Researcher: The target is a DinB-like domain-containing protein from Arcticibacter: MEKTFYTIKITRENFLKLISDLSIESLNEIPAGFKNNIIWNLGHIIASQQIICYEFTGNTPLIESQQISNYRNGTKPENFINSDELEVMKSNLLSTIDRTEIDLRNDLFEAFKPKLLQFGLKLENVKDAINYVPIHDAIHLGYSLALKRMINH

The starting nanobody, numbered sequentially, is: QVQLQESGGGLVQAGGSLRLSCAASGRTDGVRIMGWYRQAPGKERELVATILDTGIIDYADSVRGRFTIARDNAKNTVYLQMNSLNPEDTAVYYCNAERFEGFDFIGNEYWGQGTQVTVSS

In silico complex, binder last:
């Protein structure tokens, strides 16, 4: 799993690089033709990883339940996110992955709710879920690159 | 909101057959995955079978070869044909649907109220 966790962290560091030259106003903007913004995509990859690794194994997520409710699939930006809130999200982006790696080594994840993905792949254990996280992260990184292009004109 | 309505449960002798139906209504666009779970008294709810809108199917090992799941996308309905029933199949059977906004790995789950299946020896 070491290479998988490294890949997740590299991808998430690239997400941080993507947002590093954008204002808080730009990060909250929902461009024409889109239904969300870059901050939502940041929150979404954090929430989704916590759901599949922690909720699906009967464990309490590392983030507050409101952050999951605000950013899971089917949600949208409802409120402006300020710079202090953004810094918490940026910190969580990497710290949740570091902690998931520790929790995996400590055998925290002893059960897993089997999951058939809409892609057709079956996840049978938490390691299968962790192997999918970099794919999901990359989808939303790519989506955020498209959002950034529209914001920059 | 997705609403799920199960039907077809009942009492059957061992070796018999039942056919369950579940119709989805409401916000059915994006319901990509439908399936059946069951819960016997004193046990956790367990997967029986799931089916994608593309026709990809997953069965629990305990029902493989005896149960067949099918889906009519036009009617937003999933069916479970249960053959060679035995008393261990006695449970409340719940319809499940997962609705997605776009392509994502975790959607939102909806559950029916359940239908009782009882298999007598």
């Amino acid at each position: 799993m070491e290479k998988t966790f490294y890949t997740i962290k590299i991808t998430r560091e690239n997400f941080l690089k993507l947002i590093s030259d954008l204002s808080i106003e730009s990060l909250n903007e929902i461009p024409a033709g889109f239904k969300n913004n870059i901050i939502w995509n940041l929150g979404h990859i954090i929430a989704s990883q916590q759901i599949i690794c922690y909720e699906f194994t009967g464990n309490t997520p590392l983030i507050e339940s409101q952050q999951i409710s605000n950013y899971r699939n089917g949600t949208k930006p409802e409120n402006f996110i300020n710079s202090d809130e953004l810094e918490v999200m940026k910190s969580n982006l990497l710290s949740t992955i570091d902690r998931t790696e520790i929790d995996l080594r400590n055998d925290l994840f002893e059960a897993f709710k089997p999951k058939l993905l809409q892609f057709g792949l079956k996840l049978e254990n938490v390691k299968d879920a962790i192997n999918y996280v970099p794919i999901h992260d990359a989808i939303h990184l790519g989506y955020s690159l498209a959002l950034k292009r529209m914001i920059n004109h | 909101q997705v609403q799920l309505q199960e039907s077809g449960g009942g009492l059957v002798q061992a070796g018999g057959s039942l056919r369950l139906s579940c119709a989805a209504s409401g916000r059915t666009d994006g319901v990509r995955i439908m399936g059946w779970y069951r819960q016997a008294p004193g046990k956790e709810r367990e997967l029986v079978a799931t089916i994608l809108d593309t026709g990809i199917i997953d069965y629990a090992d305990s029902v493989r070869g005896r149960f067949t799941i099918a889906r009519d996308n036009a009617k937003n309905t999933v069916y479970l044909q249960m053959n060679s029933l035995n008393p261990e199949d006695t449970a409340v059977y719940y319809c499940n649907a997962e609705r997605f906004e776009g392509f994502d790995f975790i959607g939102n789950e909806y559950w029916g109220q359940g239908t009782q299946v009882t298999v007598s020896s």

Modeller: All structures and binding effects here are model predictions, and experiments might show something different.

Researcher: What do I56G, D58E and F103D do together in the nanobody?

Modeller: They are predicted to diminish binding sharply, leaving no reliable pose. In the starting binder, Ile56 grazes target Leu116 and Gly120, Asp58 forms a salt bridge with target Lys122, and Phe103 rests against target Gln118 and Phe119. Replacing that ring with a charge may be costly, but the mutations cannot be separated.

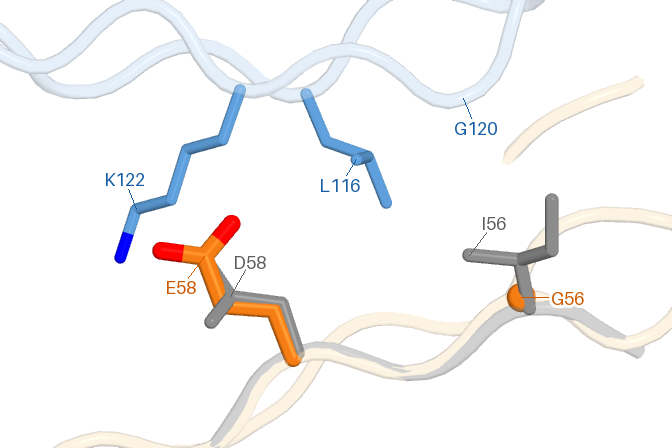
D58E and I56G, overlaid on the earlier pose near target Leu116, Gly120 and Lys122, with old side chains gray, new ones orange and target residues blue. Each close-up shows one of several predicted models, with close polar atoms joined by dashes; the text follows the consensus of the predictions, so the two can differ.

Researcher: And I51V, in CDR2?

Modeller: The predicted effect is neutral, so the starting design remains the current lead. Neither side chain makes steady target contact, although binder Arg32 loses its hydrogen bond to target Gln118 and binder Phe103 stops packing there.

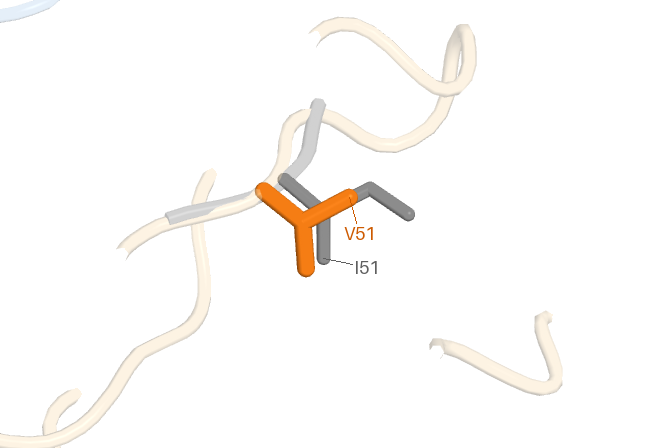
I51V, with no target residue close enough to draw.

Researcher: How about G102A, F103Y and D104E in CDR3?

Modeller: That mutant is far inferior by the score, and its placement is uncertain. In the current lead, Gly102 and Asp104 make backbone hydrogen bonds to target Gln118, and Asp104 also bonds to target His44, Asn73 and His136. Each mutation adds bulk, which this polar site may not accommodate.

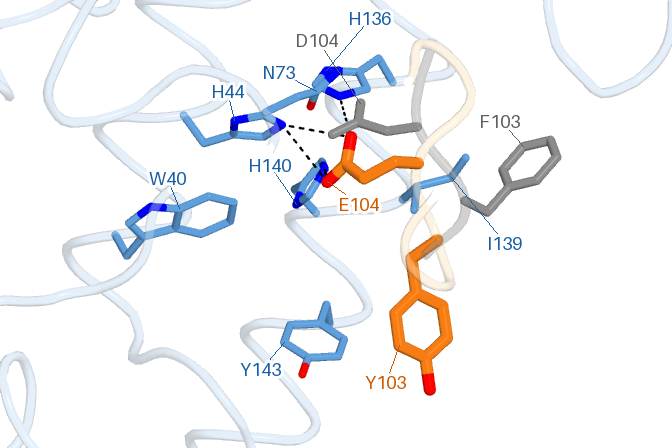
D104E and F103Y, with target residues including His44, Asn73 and His136.

Researcher: What about D104F alone?

Modeller: The predicted effect is strongly negative, with no dependable pose. A phenyl ring cannot replace a carboxylate's hydrogen bonds, which suggests that binder Asp104 anchors the loop.

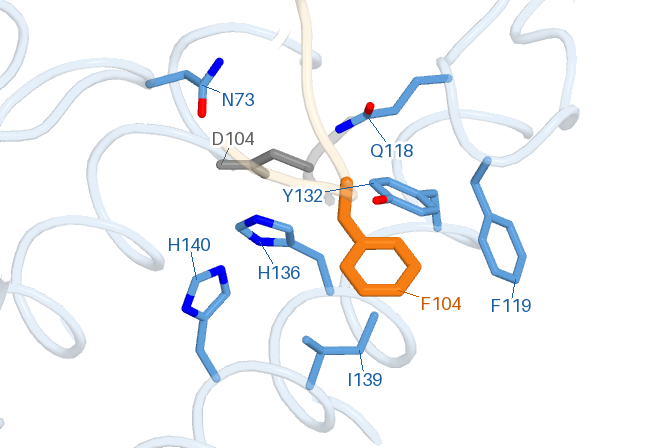
D104F near target Asn73, Tyr132 and His136.

Researcher: What happens with R32K and I57T?

Modeller: The pair is predicted to boost binding and becomes the current lead. Lys32, in CDR1, still lies against target Gln118 but lacks arginine's hydrogen bond. Binder position 57 has no steady contact before or after, while binder Gly102 and Phe103 lose interactions with Gln118. The contacts don't explain the gain.

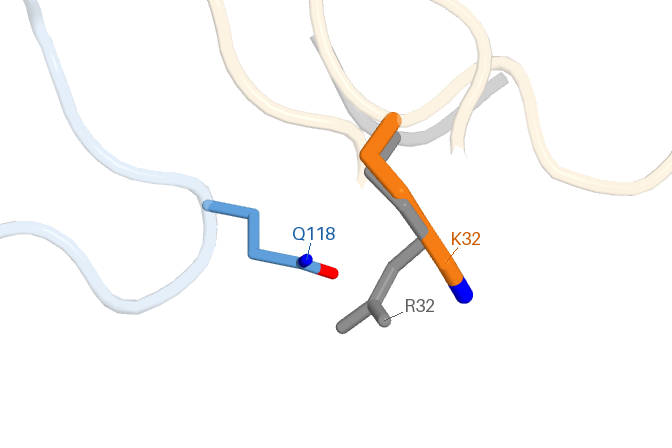
R32K beside target Gln118.

Researcher: Suppose we add D58G, D104N and E109G.

Modeller: Predicted binding falls steeply, and no convincing pose emerges. The binder gives up Asp58's salt bridge to target Lys122, Glu109's to target Lys113, and the charge at 104. Any of these losses could matter.

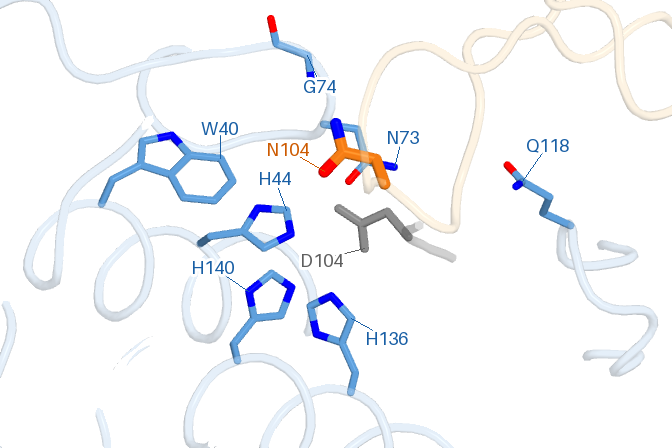
D104N among target residues including His44, Asn73 and His136.

Researcher: How does F105P fare?

Modeller: It is far inferior by the score. Binder Phe105 nestles among target Ser48, Ile52, Leu117, Tyr132 and His136, whereas proline no longer reaches Ser48 or Ile52. Binder Glu101 and Asp104 also lose hydrogen bonds to target Asn73, despite added contacts around target Gln118. Proline probably both underfills the pocket and distorts the loop.

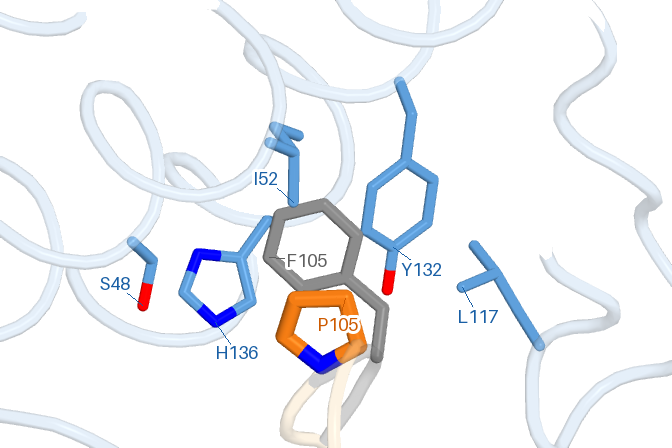
F105P with target Ser48, Ile52, Leu117, Tyr132 and His136.

Researcher: And I106Y with G107E?

Modeller: They are predicted to diminish binding greatly, without a trustworthy pose. Binder Ile106 normally covers target Ser48, Ile51 and Ile52, and the backbone of binder Gly107 bonds to target Arg72. Tyrosine may crowd that largely hydrophobic patch, or the loop may need glycine's flexibility.

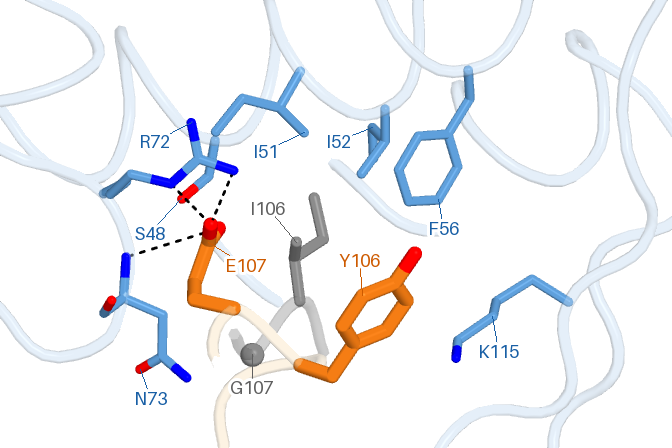
I106Y and G107E near target Ile51, Ile52 and Arg72.

Researcher: What about F105S with G107T?

Modeller: The predicted effect is heavily negative, and the binder has no clear placement. Small, polar serine would leave the Phe105 pocket mostly empty, while branched threonine could strain the backbone that meets target Arg72.

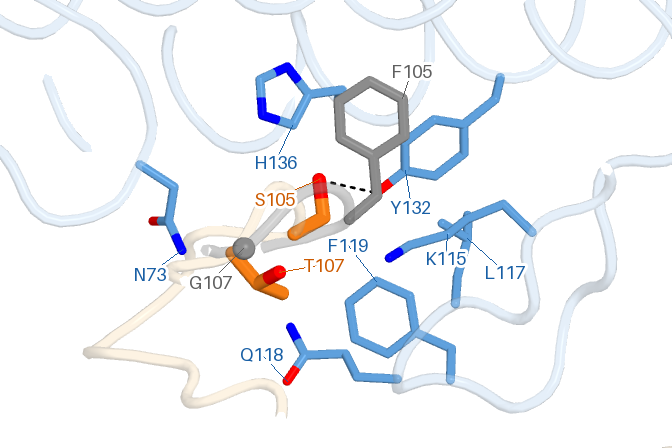
F105S and G107T near target Asn73, Leu117 and Tyr132.

Researcher: Does D104R with I106M change things?

Modeller: By the score it is much inferior, with no settled pose. Arginine puts a long, positive side chain where aspartate meets the target histidines, and methionine swaps compact branching for flexibility. I suspect the charge reversal, though it isn't isolated.

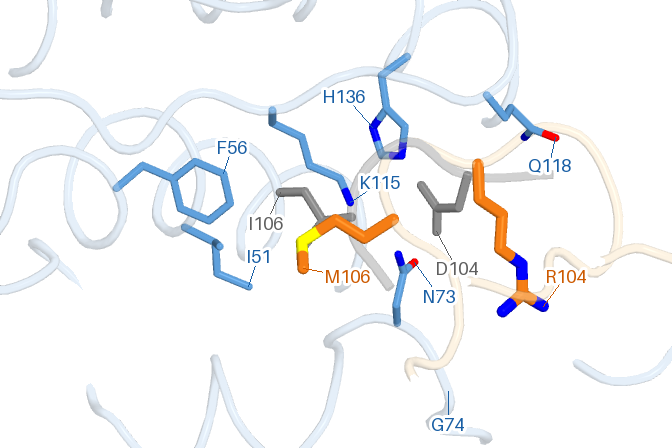
D104R and I106M near target Ile51, Asn73 and His136.

Researcher: What do G102S, D104Q and G107K give?

Modeller: A large predicted loss of binding, and no credible pose. Binder Gly102 only brushes target Gln118 in the current lead, but replacing both glycines may restrict the loop's shape. Glutamine also makes the side chain at 104 longer and neutral.

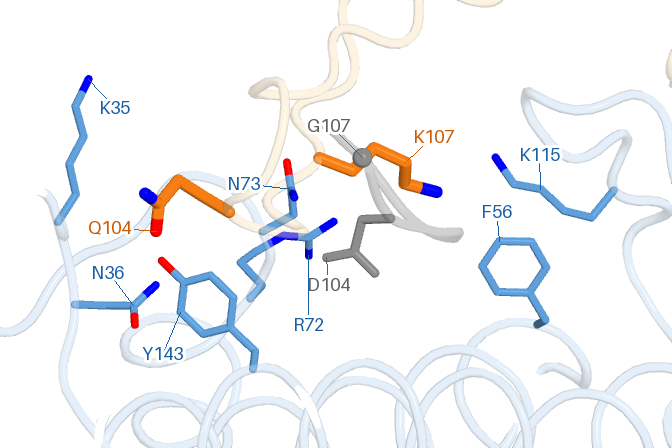
D104Q and G107K, overlaid on the earlier pose near target Arg72, Asn73 and Lys115.

Researcher: What does L52N do in CDR2?

Modeller: Its predicted effect is positive, and it joins the current lead. Binder Leu52 packs against target Leu116 and Gln118; asparagine instead hydrogen-bonds to the Gln118 backbone. Binder Ile33 now meets those two residues, and binder Ile56 meets target Gly120, although the salt bridge to target Lys122 goes. An amide plausibly suits the exposed backbone while its neighbours take over the packing.

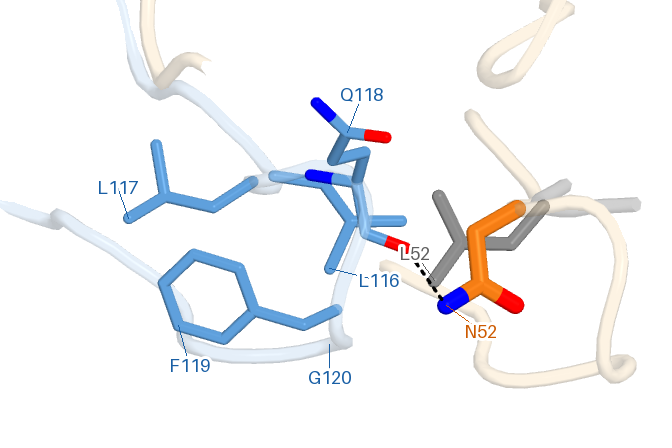
L52N beside target Leu116 through Gly120.

Researcher: And T50L, I51V and F100L together?

Modeller: This mutant is superior by the score, so all three carry forward. Binder Leu50 packs against target Leu116, which threonine only skims, and binder Val51 stays marginal. Leu100 gives up phenylalanine's packing on target Gln118, as does binder Ile33. The leucine pairing could explain the gain, but no mutation can take sole credit.

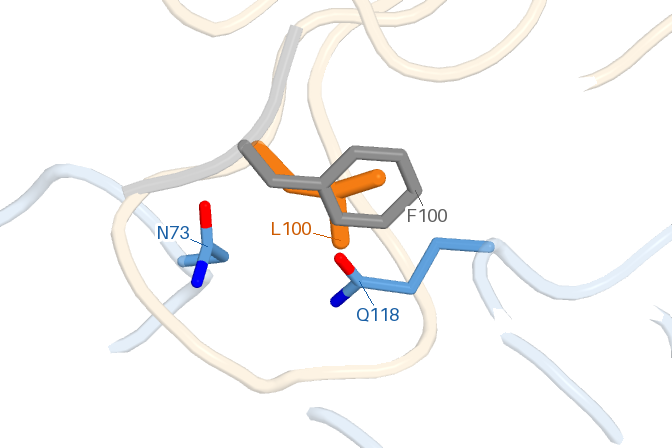
F100L near target Asn73 and Gln118.

Researcher: How does I33L compare?

Modeller: It is predicted to diminish binding. Both isomers contact target Leu116, and CDR2 gains interactions, including the salt bridge to target Lys122. However, binder Phe103 leaves target Phe119, and binder Asp104 loses its backbone bond to target Gln118. The altered shape may shift the binder at CDR3's expense.

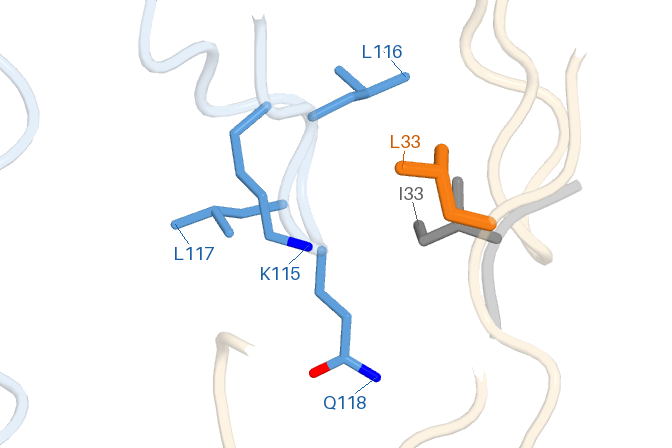
I33L beside target Lys115 through Gln118.

Researcher: What about D58E with G102A?

Modeller: The predicted effect is severely negative, with the pose unresolved. In the current lead, Asp58 touches target Lys122 and Gly102 again bonds to target Gln118 through its backbone. Even an added methyl might disturb that bond, though the longer acid could also contribute.

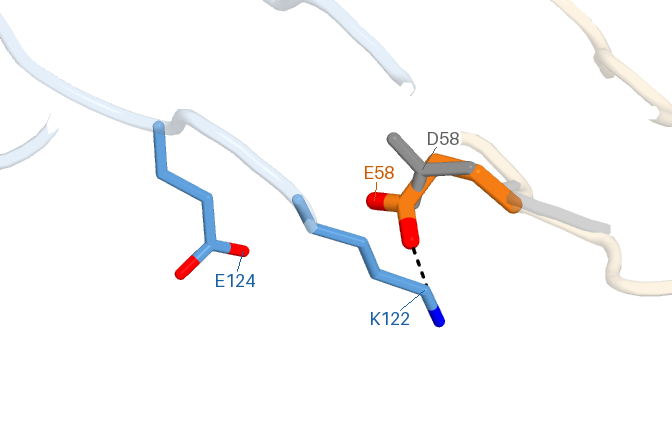
D58E near target Lys122 and Glu124.

Researcher: And R99N?

Modeller: It proves markedly inferior by the score, although either residue only grazes target Asn73. Binder Glu101 and Asp104 lose their bonds to Asn73, Asp104 loses its bond to target Gln118, and binder Asp58 approaches the like-charged target Glu124. New hydrogen bonds to target Gln118 and Tyr132 don't compensate. Arg99 may therefore support the loop's shape.

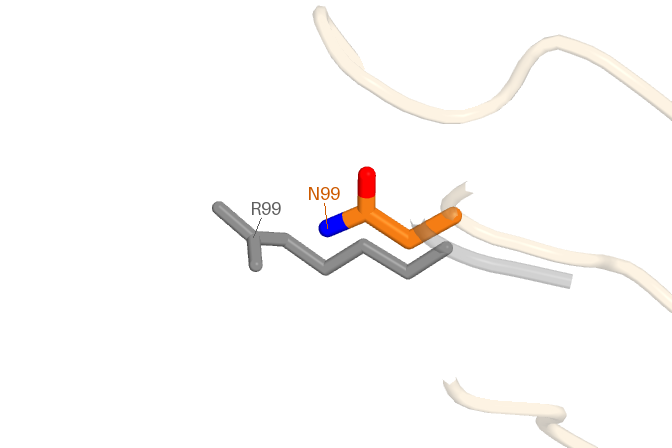
R99N, with no target residue near enough to show.

Researcher: What comes of L100T, E101T and D104L?

Modeller: They are predicted to diminish binding drastically, and no firm pose remains. Binder Leu100 has little contact to lose, but Glu101 lies against target Gly74 and bonds through its backbone to target Asn73. Leucine at 104 cannot supply aspartate's side-chain hydrogen bonds, a likely contributor.

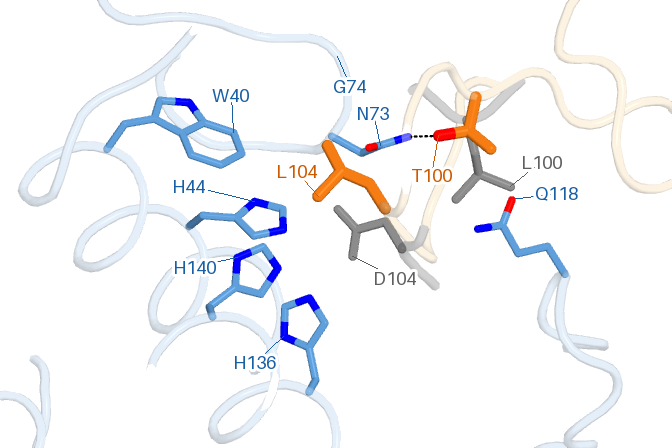
D104L and L100T near target His44, Asn73 and His136.

Researcher: How about F105T?

Modeller: The predicted effect is negative. Threonine keeps the current lead's backbone bond to target Lys115 and its packing on target Leu117 and Tyr132, but misses Ser48, Ile52 and His136. Binder Ile106 trades target Ser48 for Phe56. The pocket again seems underfilled, though the loss is milder than with proline, perhaps because the backbone is less disturbed.

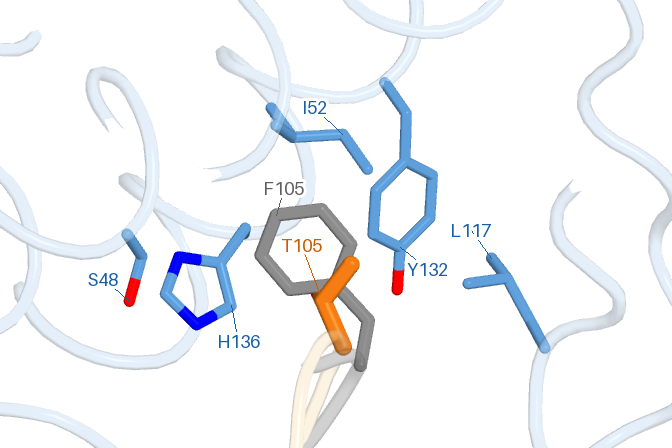
F105T with target Ser48, Ile52, Leu117, Tyr132 and His136.

Researcher: Which design is best overall?

Modeller: The one carrying R32K, T50L, I51V, L52N, I57T and F100L. It is far superior to the start by the score, with a confidently predicted interface: QVQLQESGGGLVQAGGSLRLSCAASGRTDGVKIMGWYRQAPGKERELVALVNDTGITDYADSVRGRFTIARDNAKNTVYLQMNSLNPEDTAVYYCNAERLEGFDFIGNEYWGQGTQVTVSS

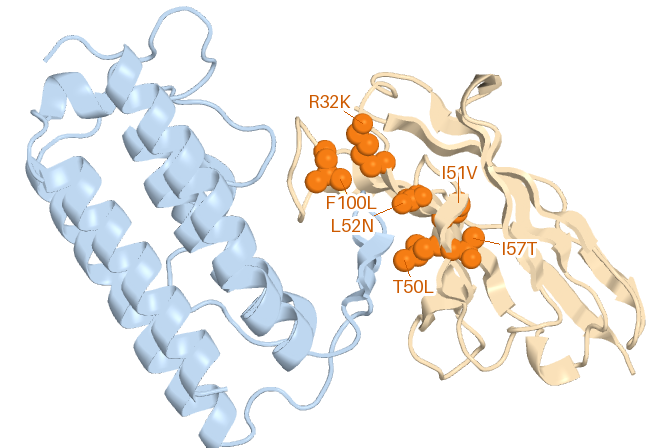
The final complex, with the target pale blue, the binder pale orange and side chains that differ from the start as orange spheres.

Researcher: So what does this target want from a binder?

Modeller: The predictions favor preserving the CDR3 core: aspartate at 104 for target His44, Asn73 and His136, a large hydrophobic ring at 105 for the pocket by target Ile52 and Tyr132, and Arg99 as apparent support. Phe103, Ile106 and the glycines at 102 and 107 also look worth keeping, though they change only in combinations. Binder Glu98 and Glu109 complement target Lys115 and Lys113.

Around that core, the predictions favor Ile33 and probably Leu50 against target Leu116, and asparagine at 52 for the target Gln118 backbone. They argue against replacing Asp104, shrinking Phe105, or gaining peripheral contacts at the cost of CDR3's hydrogen bonds.